# A nanobody against ribosome-binding factor A, edit by edit

An arginine projected from a helix at one end of this site on ribosome-binding factor A from the Parcubacteria group. Beyond it, a loop led into a strand bearing adjacent phenylalanines, flanked by a leucine-rich helix. All structures here were modeled rather than measured, so read every effect on binding as a prediction.

Target sequence: MSHNAERLASFLGREVTEFLLRHAVMPEGAFFSVSRVLLDNALDKAQVFILIFPDKLAHESFTEIKHSEREVRKYIASRLKRHKIPHIKFVLDTTQTKQVRLEKLLENIENN

Starting nanobody: EVQLVESGGGVVQPGGSLRLSCAASGFTSSSLSMYWYRQAAGIERELIARIASRGGAFYVDSVKGRFTISRDNSENTMYLQMNSLRAEDTGLYYCAKMVEVLPGLYSMIWGQGTLVTVSS

The predicted pose of the binder on its target:
């Protein structure tokens, strides 16, 4: 909502994506995206939503990503010039419309 | 389409050395991480080393000091130098690479593996 909160959420989304690209381990056939970052009013806690496809691989993949929450916060702390660094919580994004959308996009790539 | 092809596996005695190669063909970004995994019989694949595009390397404890990962971005090739090999290093060694399939959507692709056997 606030300009400051939107800027921080955008920064966190980019930095968490960079962290996961360097450190995440994914089973064969899994896809992931950082789909949303939601900050509380005090900017003390950030929920980082991870979309994982296909659904059958999502729980296993998310469990591995979840183990890195503390390390991602340390990474963010090294890159963010603030006295208070939000605590990072990964949340599995189970939004069905997003998963259907990804399925259609991936089908188009395979068919072309 | 991106393909990964491993080579360099073989049979070696304990204490010996092998160098594995992983060549990536097709269009792919050199800015994303590459990985070595191994799989012993009856066990799930385990990560053993990871290298970022700028050469930063990570190793699991069981191989640290014995294995060295490197990459040549101009040839889109990654290497694993394995020294002081032990019987427990026997297994199928896979390379993997992170790829961006669509903007903001990422996946790992895998090679077929190269077999390393450490036995007397």
């Amino acid at each position: 909502m606030s300009h400051n909160a939107e800027r921080l959420a955008s920064f966190l989304g980019r930095e968490v994506t960079e962290f996961l690209l360097r450190h995440a381990v994914m089973p064969e056939g899994a896809f992931f995206s950082v789909s949303r970052v939601l900050l509380d009013n005090a900017l003390d806690k950030a929920q980082v939503f991870i979309l994982i496809f296909p659904d059958k691989l999502a729980h296993e993949s998310f469990t591995e990503i979840k183990h890195s929450e503390r390390e991602v916060r340390k990474y963010i702390a090294s890159r963010l010039k603030r006295h208070k660094i939000p605590h990072i919580k990964f949340v599995l994004d189970t939004t069905q419309t997003k998963q259907v959308r990804l399925e259609k996009l991936l089908e188009n790539i395979e068919n072309n | 389409e991106v393909q990964l092809v491993e080579s360099g596996g073989g049979v070696v005695q304990p204490g010996g050395s092998l160098r594995l190669s992983c060549a990536a063909s097709g269009f792919t970004s050199s800015s994303l991480s590459m990985y070595w995994y191994r799989q012993a019989a009856g066990i799930e694949r385990e990560l053993i080393a990871r290298i970022a595009s700028r050469g930063g390397a990570f190793y699991v404890d069981s191989v640290k000091g014995r294995f060295t990962i490197s990459r040549d971005n101009s040839e889109n090739t990654m290497y694993l130098q394995m020294n002081s090999l032990r019987a427990e290093d026997t297994g199928l060694y896979y390379c993997a690479k992170m790829v961006e399939v669509l903007p903001g959507l990422y996946s790992m692709i895998w090679g077929q593996g190269t077999l390393v056997t450490v036995s007397s």

Numbering runs sequentially along each chain, without an antibody scheme. At the start, the binder's R50 lay against that arginine, target R22, while CDR3 ran along target residues A30 to S33. Both chains had an L102 and an L105; edits always refer to the binder.

## Trial 1

L105->A, in CDR3, was predicted to be deleterious. The leucine had nestled among target F31, F32, L102 and L106, and alanine probably left that hydrophobic patch underfilled. The variant could not be placed reliably, and the starting design was retained.

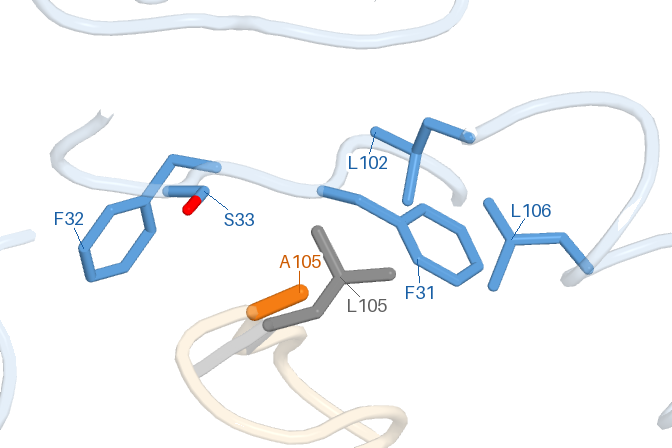
L105->A near target F31, F32, L102 and L106, with the old side chain gray, the new one orange and target residues blue. Only one of the repeated predictions is pictured each time, with dashes for its possible hydrogen bonds; a bond that most other predictions lack is treated as absent in the text.

## Trial 2

R50->T/S107->D gave a poorer predicted binder than the start. Binder R50 had leaned on target R22 and H23, hydrogen-bonding to the R22 backbone, while binder S107 bonded to the target's A30 backbone beside F31. Threonine may have been too short, or aspartate unwelcome beside an aromatic ring, but no dependable pose emerged to check either idea.

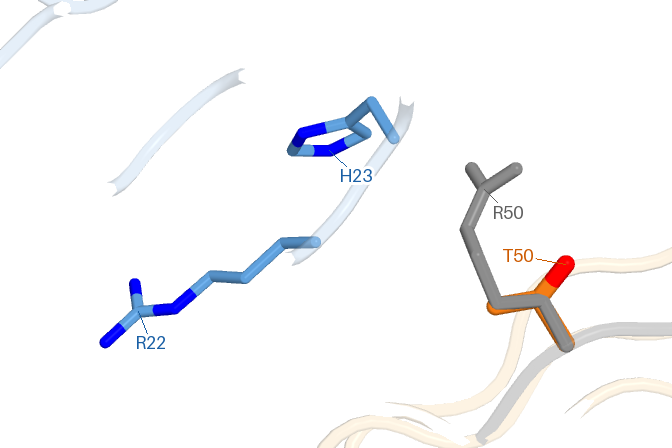
R50->T, overlaid on the earlier design's pose, beside target R22 and H23.

## Trial 3

L102->V/M108->G was predicted to be neutral and was not kept. Valine still reached target L105 and I109, and glycine, like the methionine before it, only grazed the target loop around M26. Binder Y35 and M98 picked up contact with target V25, without evident benefit.

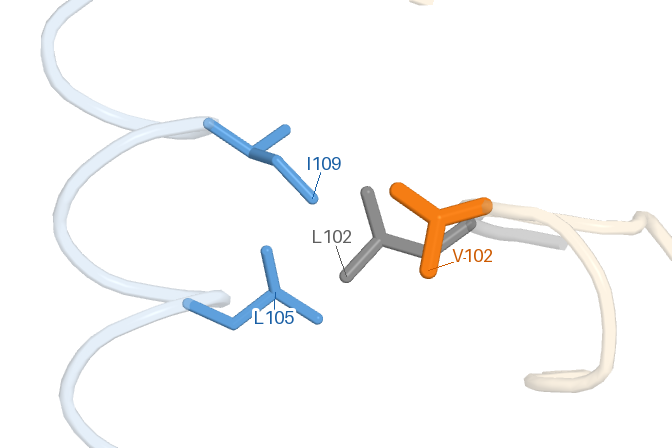
L102->V beside target L105 and I109.

## Trial 4

With L32->Y/S33->A, in CDR1, predicted binding was stronger. The old residues had only brushed target L21 and R22. Now binder Y32 rested on L21, while A33 lay against R22 and formed a main-chain hydrogen bond with L21. Binder Y35 gave up its own bond to L21 and settled against target A24.

CDR1 seemed to sit more snugly against the helix, though neither edit could be credited alone. The pair was carried forward in the best design so far.

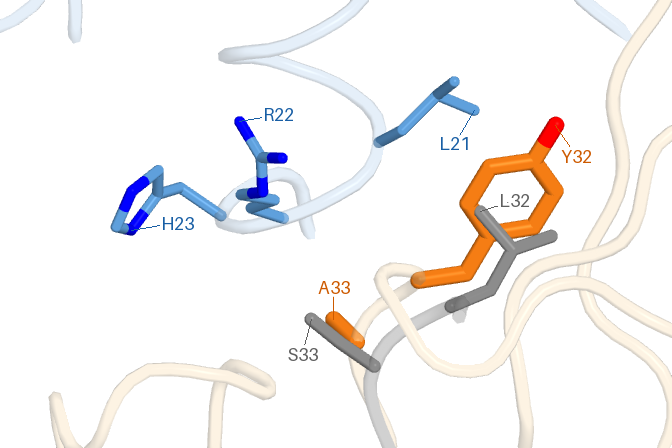
L32->Y/S33->A with target L21, R22 and H23.

## Trial 5

V101->L/L105->I weakened predicted binding relative to the best design so far. Binder V101 had touched target F31 and L106, and binder L105 had met target F31, F32, F53 and L102. Both replacements were still hydrophobic, which suggests that shape mattered here, although the variant's pose was too uncertain to interpret.

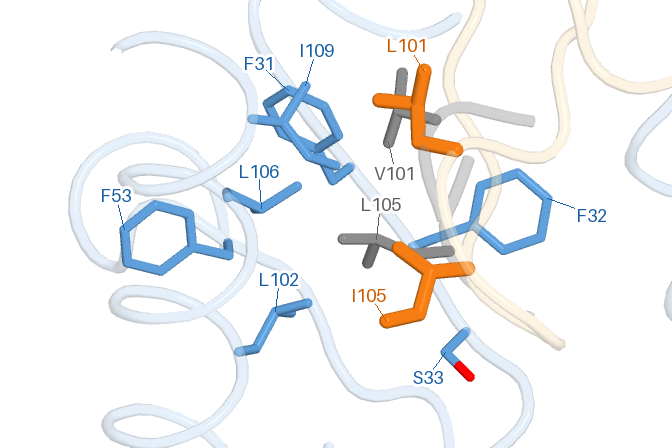
V101->L/L105->I among target F31, F32, F53, L102 and L106.

## Trial 6

S53->D, in CDR2, produced a far better predicted binder and was kept. Serine had scarcely reached target R22, whereas aspartate formed a salt bridge with it. Binder A52 also closed against R22, while Y35 lost its packing on target A24. An acid plausibly suited this spot because the target arginine faced a binder surface already carrying R50 and R54.

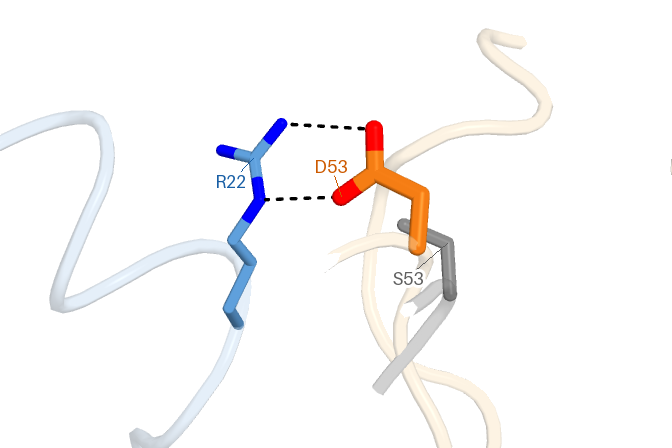
S53->D beside target R22.

## Trial 7

L105->A/M108->N was predicted to be strongly deleterious. Binder L105 had contacted target F31, F32, F53, L102 and L106, and M108 by now lay against target V25 and M26. The variant had no trustworthy pose. Losing the leucine probably contributed, as in trial 1, but the asparagine's share remained unknown.

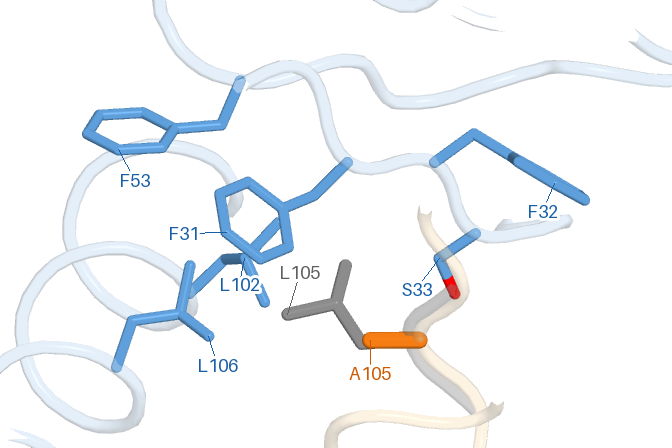
L105->A with target F31, F32, F53, L102 and L106.

## Trial 8

After G104->L/Y106->S, predicted binding was much weaker. Both positions kept their backbone hydrogen bonds, to target S33 and F32 respectively. However, tyrosine had spanned target T17, L21 and F32, and serine reached only F32. Binder V101 also slipped off target L106, and binder L105 off F32.

New contacts from CDR1 to target R22 and A24 did not compensate. The missing ring is a likely cause, though replacing a flexible glycine could also have strained the loop.

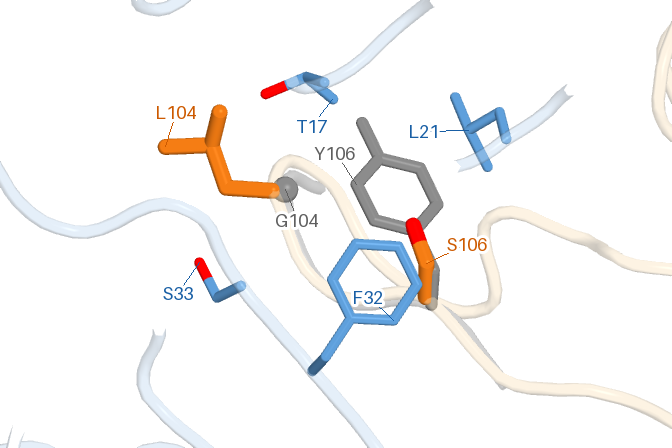
G104->L/Y106->S with target T17, L21, F32 and S33.

## Trial 9

M108->Q was predicted to be beneficial and joined the best design so far. Methionine had rested on target V25 and M26; glutamine stayed against M26 and added a hydrogen bond to its backbone. Loops often leave backbone groups available, and an amide able to reach one apparently outweighed the lost packing, including that of binder L105 on target L102.

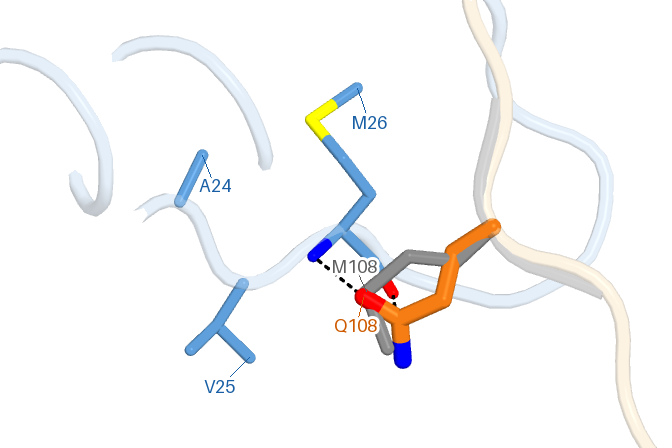
M108->Q beside target A24, V25 and M26.

## Trial 10

Y32->M/A33->V made a far poorer predicted binder. Methionine found no stable contact where tyrosine had covered target L21. Valine merely skimmed L21, losing alanine's main-chain bond and its contact with target R22. The disturbance extended to CDR2, where R50 let go of target H23 and A52 of R22. A branched side chain may have pushed the helix away, but the lost ring could matter as much.

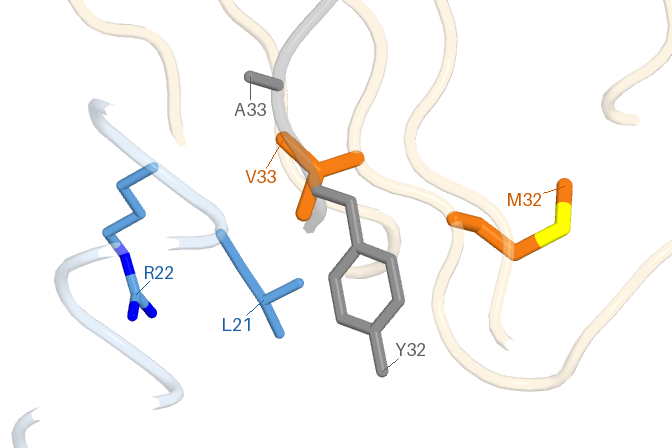
Y32->M/A33->V with target L21 and R22.

## Trial 11

Y35->N sharply weakened predicted binding. In the best design so far, this CDR1 tyrosine lay against target A24 and hydrogen-bonded to its backbone. Asparagine made no lasting contact, and binder A52 also came off target R22. Although asparagine can form hydrogen bonds, it presumably lacked the reach.

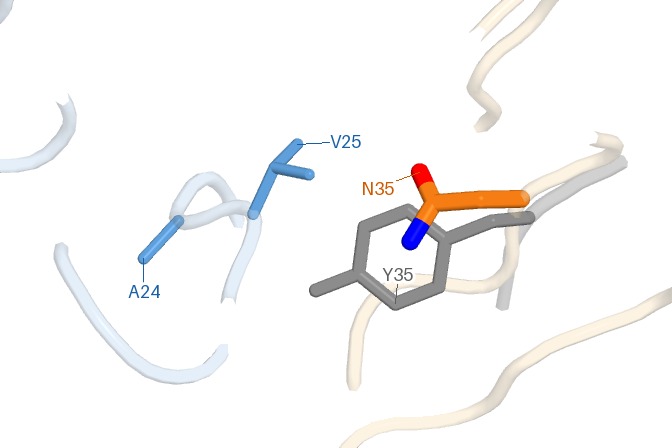
Y35->N beside target A24 and V25.

## Trial 12

S31->Q was predicted to be deleterious. The serine had only a glancing contact with target R22, and glutamine made no consistent contact at all. So small a change at the interface does not explain the result.

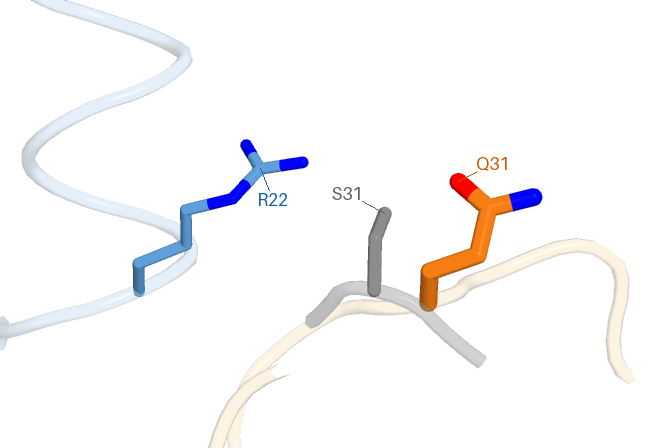
S31->Q near target R22.

## Trial 13

With D53->Q/G104->N, predicted binding was far weaker. Glutamine gave up the salt bridge to target R22 and only brushed target E18. Asparagine kept the backbone bond to target S33 and added hydrogen bonds to S33 and the V34 backbone, yet binder L102 lost target L106 and binder L105 lost target F53.

Removing the negative charge is a plausible cause given trial 6, although the altered CDR3 packing cannot be excluded.

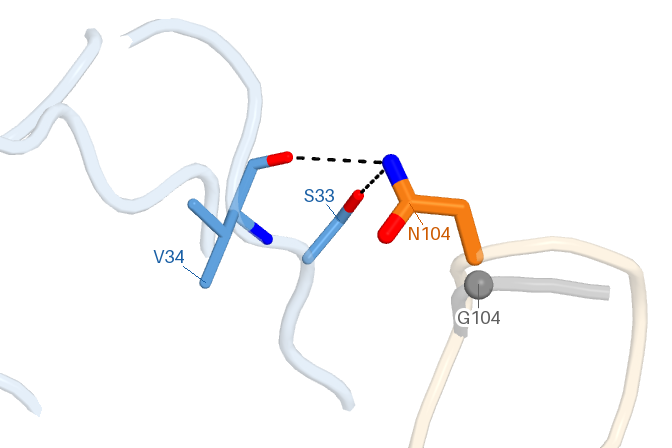
G104->N beside target S33 and V34.

## Trial 14

A52->S/R54->G left predicted binding about the same and was not adopted. Serine stayed against target R22 and bonded to its backbone, while glycine removed a positive charge close to target R22 and R79. Both looked helpful, but binder D53 exchanged its salt bridge to R22 for a backbone hydrogen bond, so gains and losses may have cancelled.

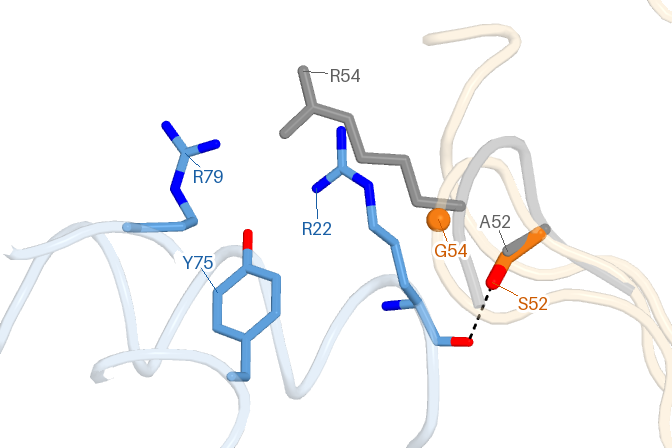
A52->S/R54->G with target R22, Y75 and R79.

## Trial 15

L102->Y was predicted to be neutral, and the leucine stayed. Tyrosine retained contact with target L105 and I109 but not L106. Nearby, binder V101 lost target L106, and binder L105 shifted from target F32 and F53 toward target L102. The helix face seemed to accommodate a ring through repacking that brought no net gain.

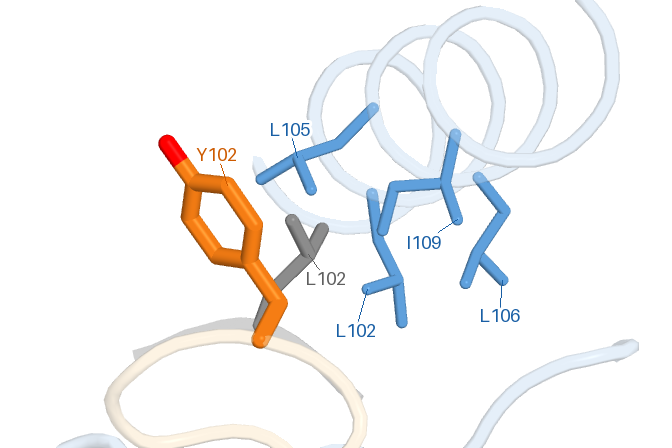
L102->Y against target L102, L105, L106 and I109.

## Trial 16

S31->N made no appreciable difference to predicted binding and was set aside. Asparagine, like serine, just grazed target R22. Together with the glutamine result, this suggested a peripheral position that accepted shorter polar side chains more readily.

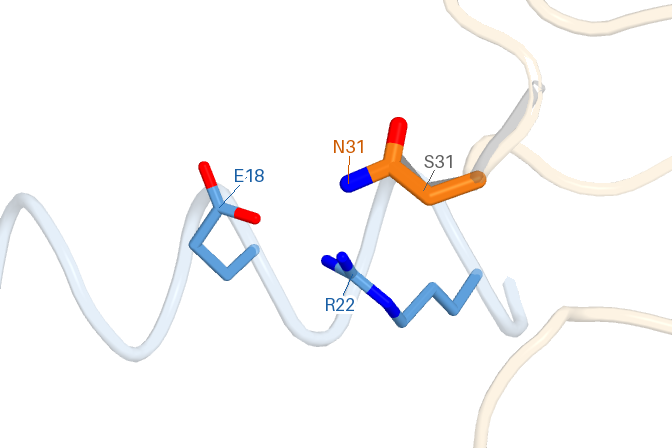
S31->N near target E18 and R22.

## Trial 17

L102->W gave neither a better nor a poorer predicted binder, leaving the best design so far unchanged. Tryptophan behaved like tyrosine, holding target L105 and I109, losing L106 and shifting its binder neighbors in the same way. Extra hydrophobic bulk apparently offered no advantage here.

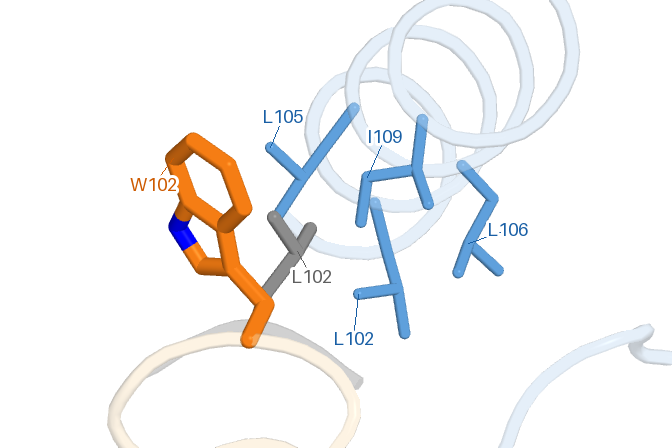
L102->W against target L102, L105, L106 and I109.

## Trial 18

A33->W was predicted to be highly deleterious. Tryptophan lay against target L21 and R22, but the main-chain bond to L21 disappeared. Binder R50 also lost its hold on target H23, and framework R45 its salt bridge to target E28. As with valine in trial 10, a larger side chain probably kept the backbones apart.

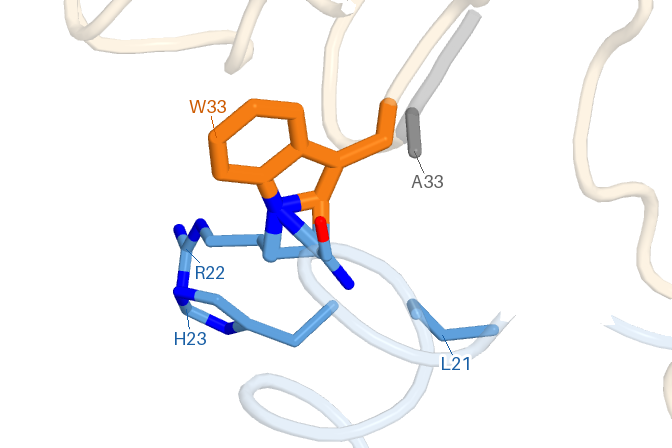
A33->W with target L21, R22 and H23.

## The resulting design

The best design overall came from trial 9 and carried L32->Y/S33->A/S53->D/M108->Q. It was a far better predicted binder than the start, with a confidently modeled interface.

Final sequence: EVQLVESGGGVVQPGGSLRLSCAASGFTSSSYAMYWYRQAAGIERELIARIADRGGAFYVDSVKGRFTISRDNSENTMYLQMNSLRAEDTGLYYCAKMVEVLPGLYSQIWGQGTLVTVSS

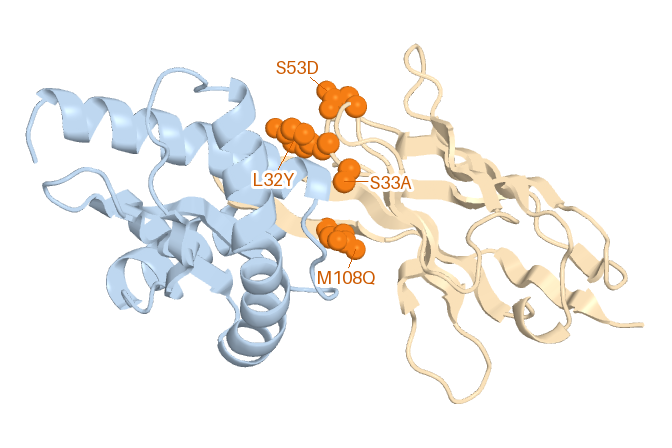
The whole final complex, with the target pale blue, the binder pale orange and side chains that differ from the start as orange spheres.

## What this target wants from a binder

Around target L21 and R22, the predictions favored close approach and complementary charge. On the binder, that meant aspartate at 53 facing the arginine, and tyrosine at 32 paired with an alanine at 33 small enough to let the backbones meet. Along the following target loop, they favored long hydrogen-bonding side chains, with binder Y35 reaching the backbone of A24 and binder Q108 that of M26.

Over target F31, F32 and their hydrophobic neighbors, the models favored keeping CDR3's leucine at 105. Binder V101, Y106, S107 and R50 also appeared worth preserving, though each was changed only alongside another edit. Binder position 102 was more forgiving, accepting hydrophobic residues of several sizes.

The predictions argued against bulk at binder position 33, glutamine at 31, a neutral residue at 53, and shortened side chains at 35, 105 and probably 106. They favored new hydrogen bonds when the surrounding packing and charge pairing largely survived.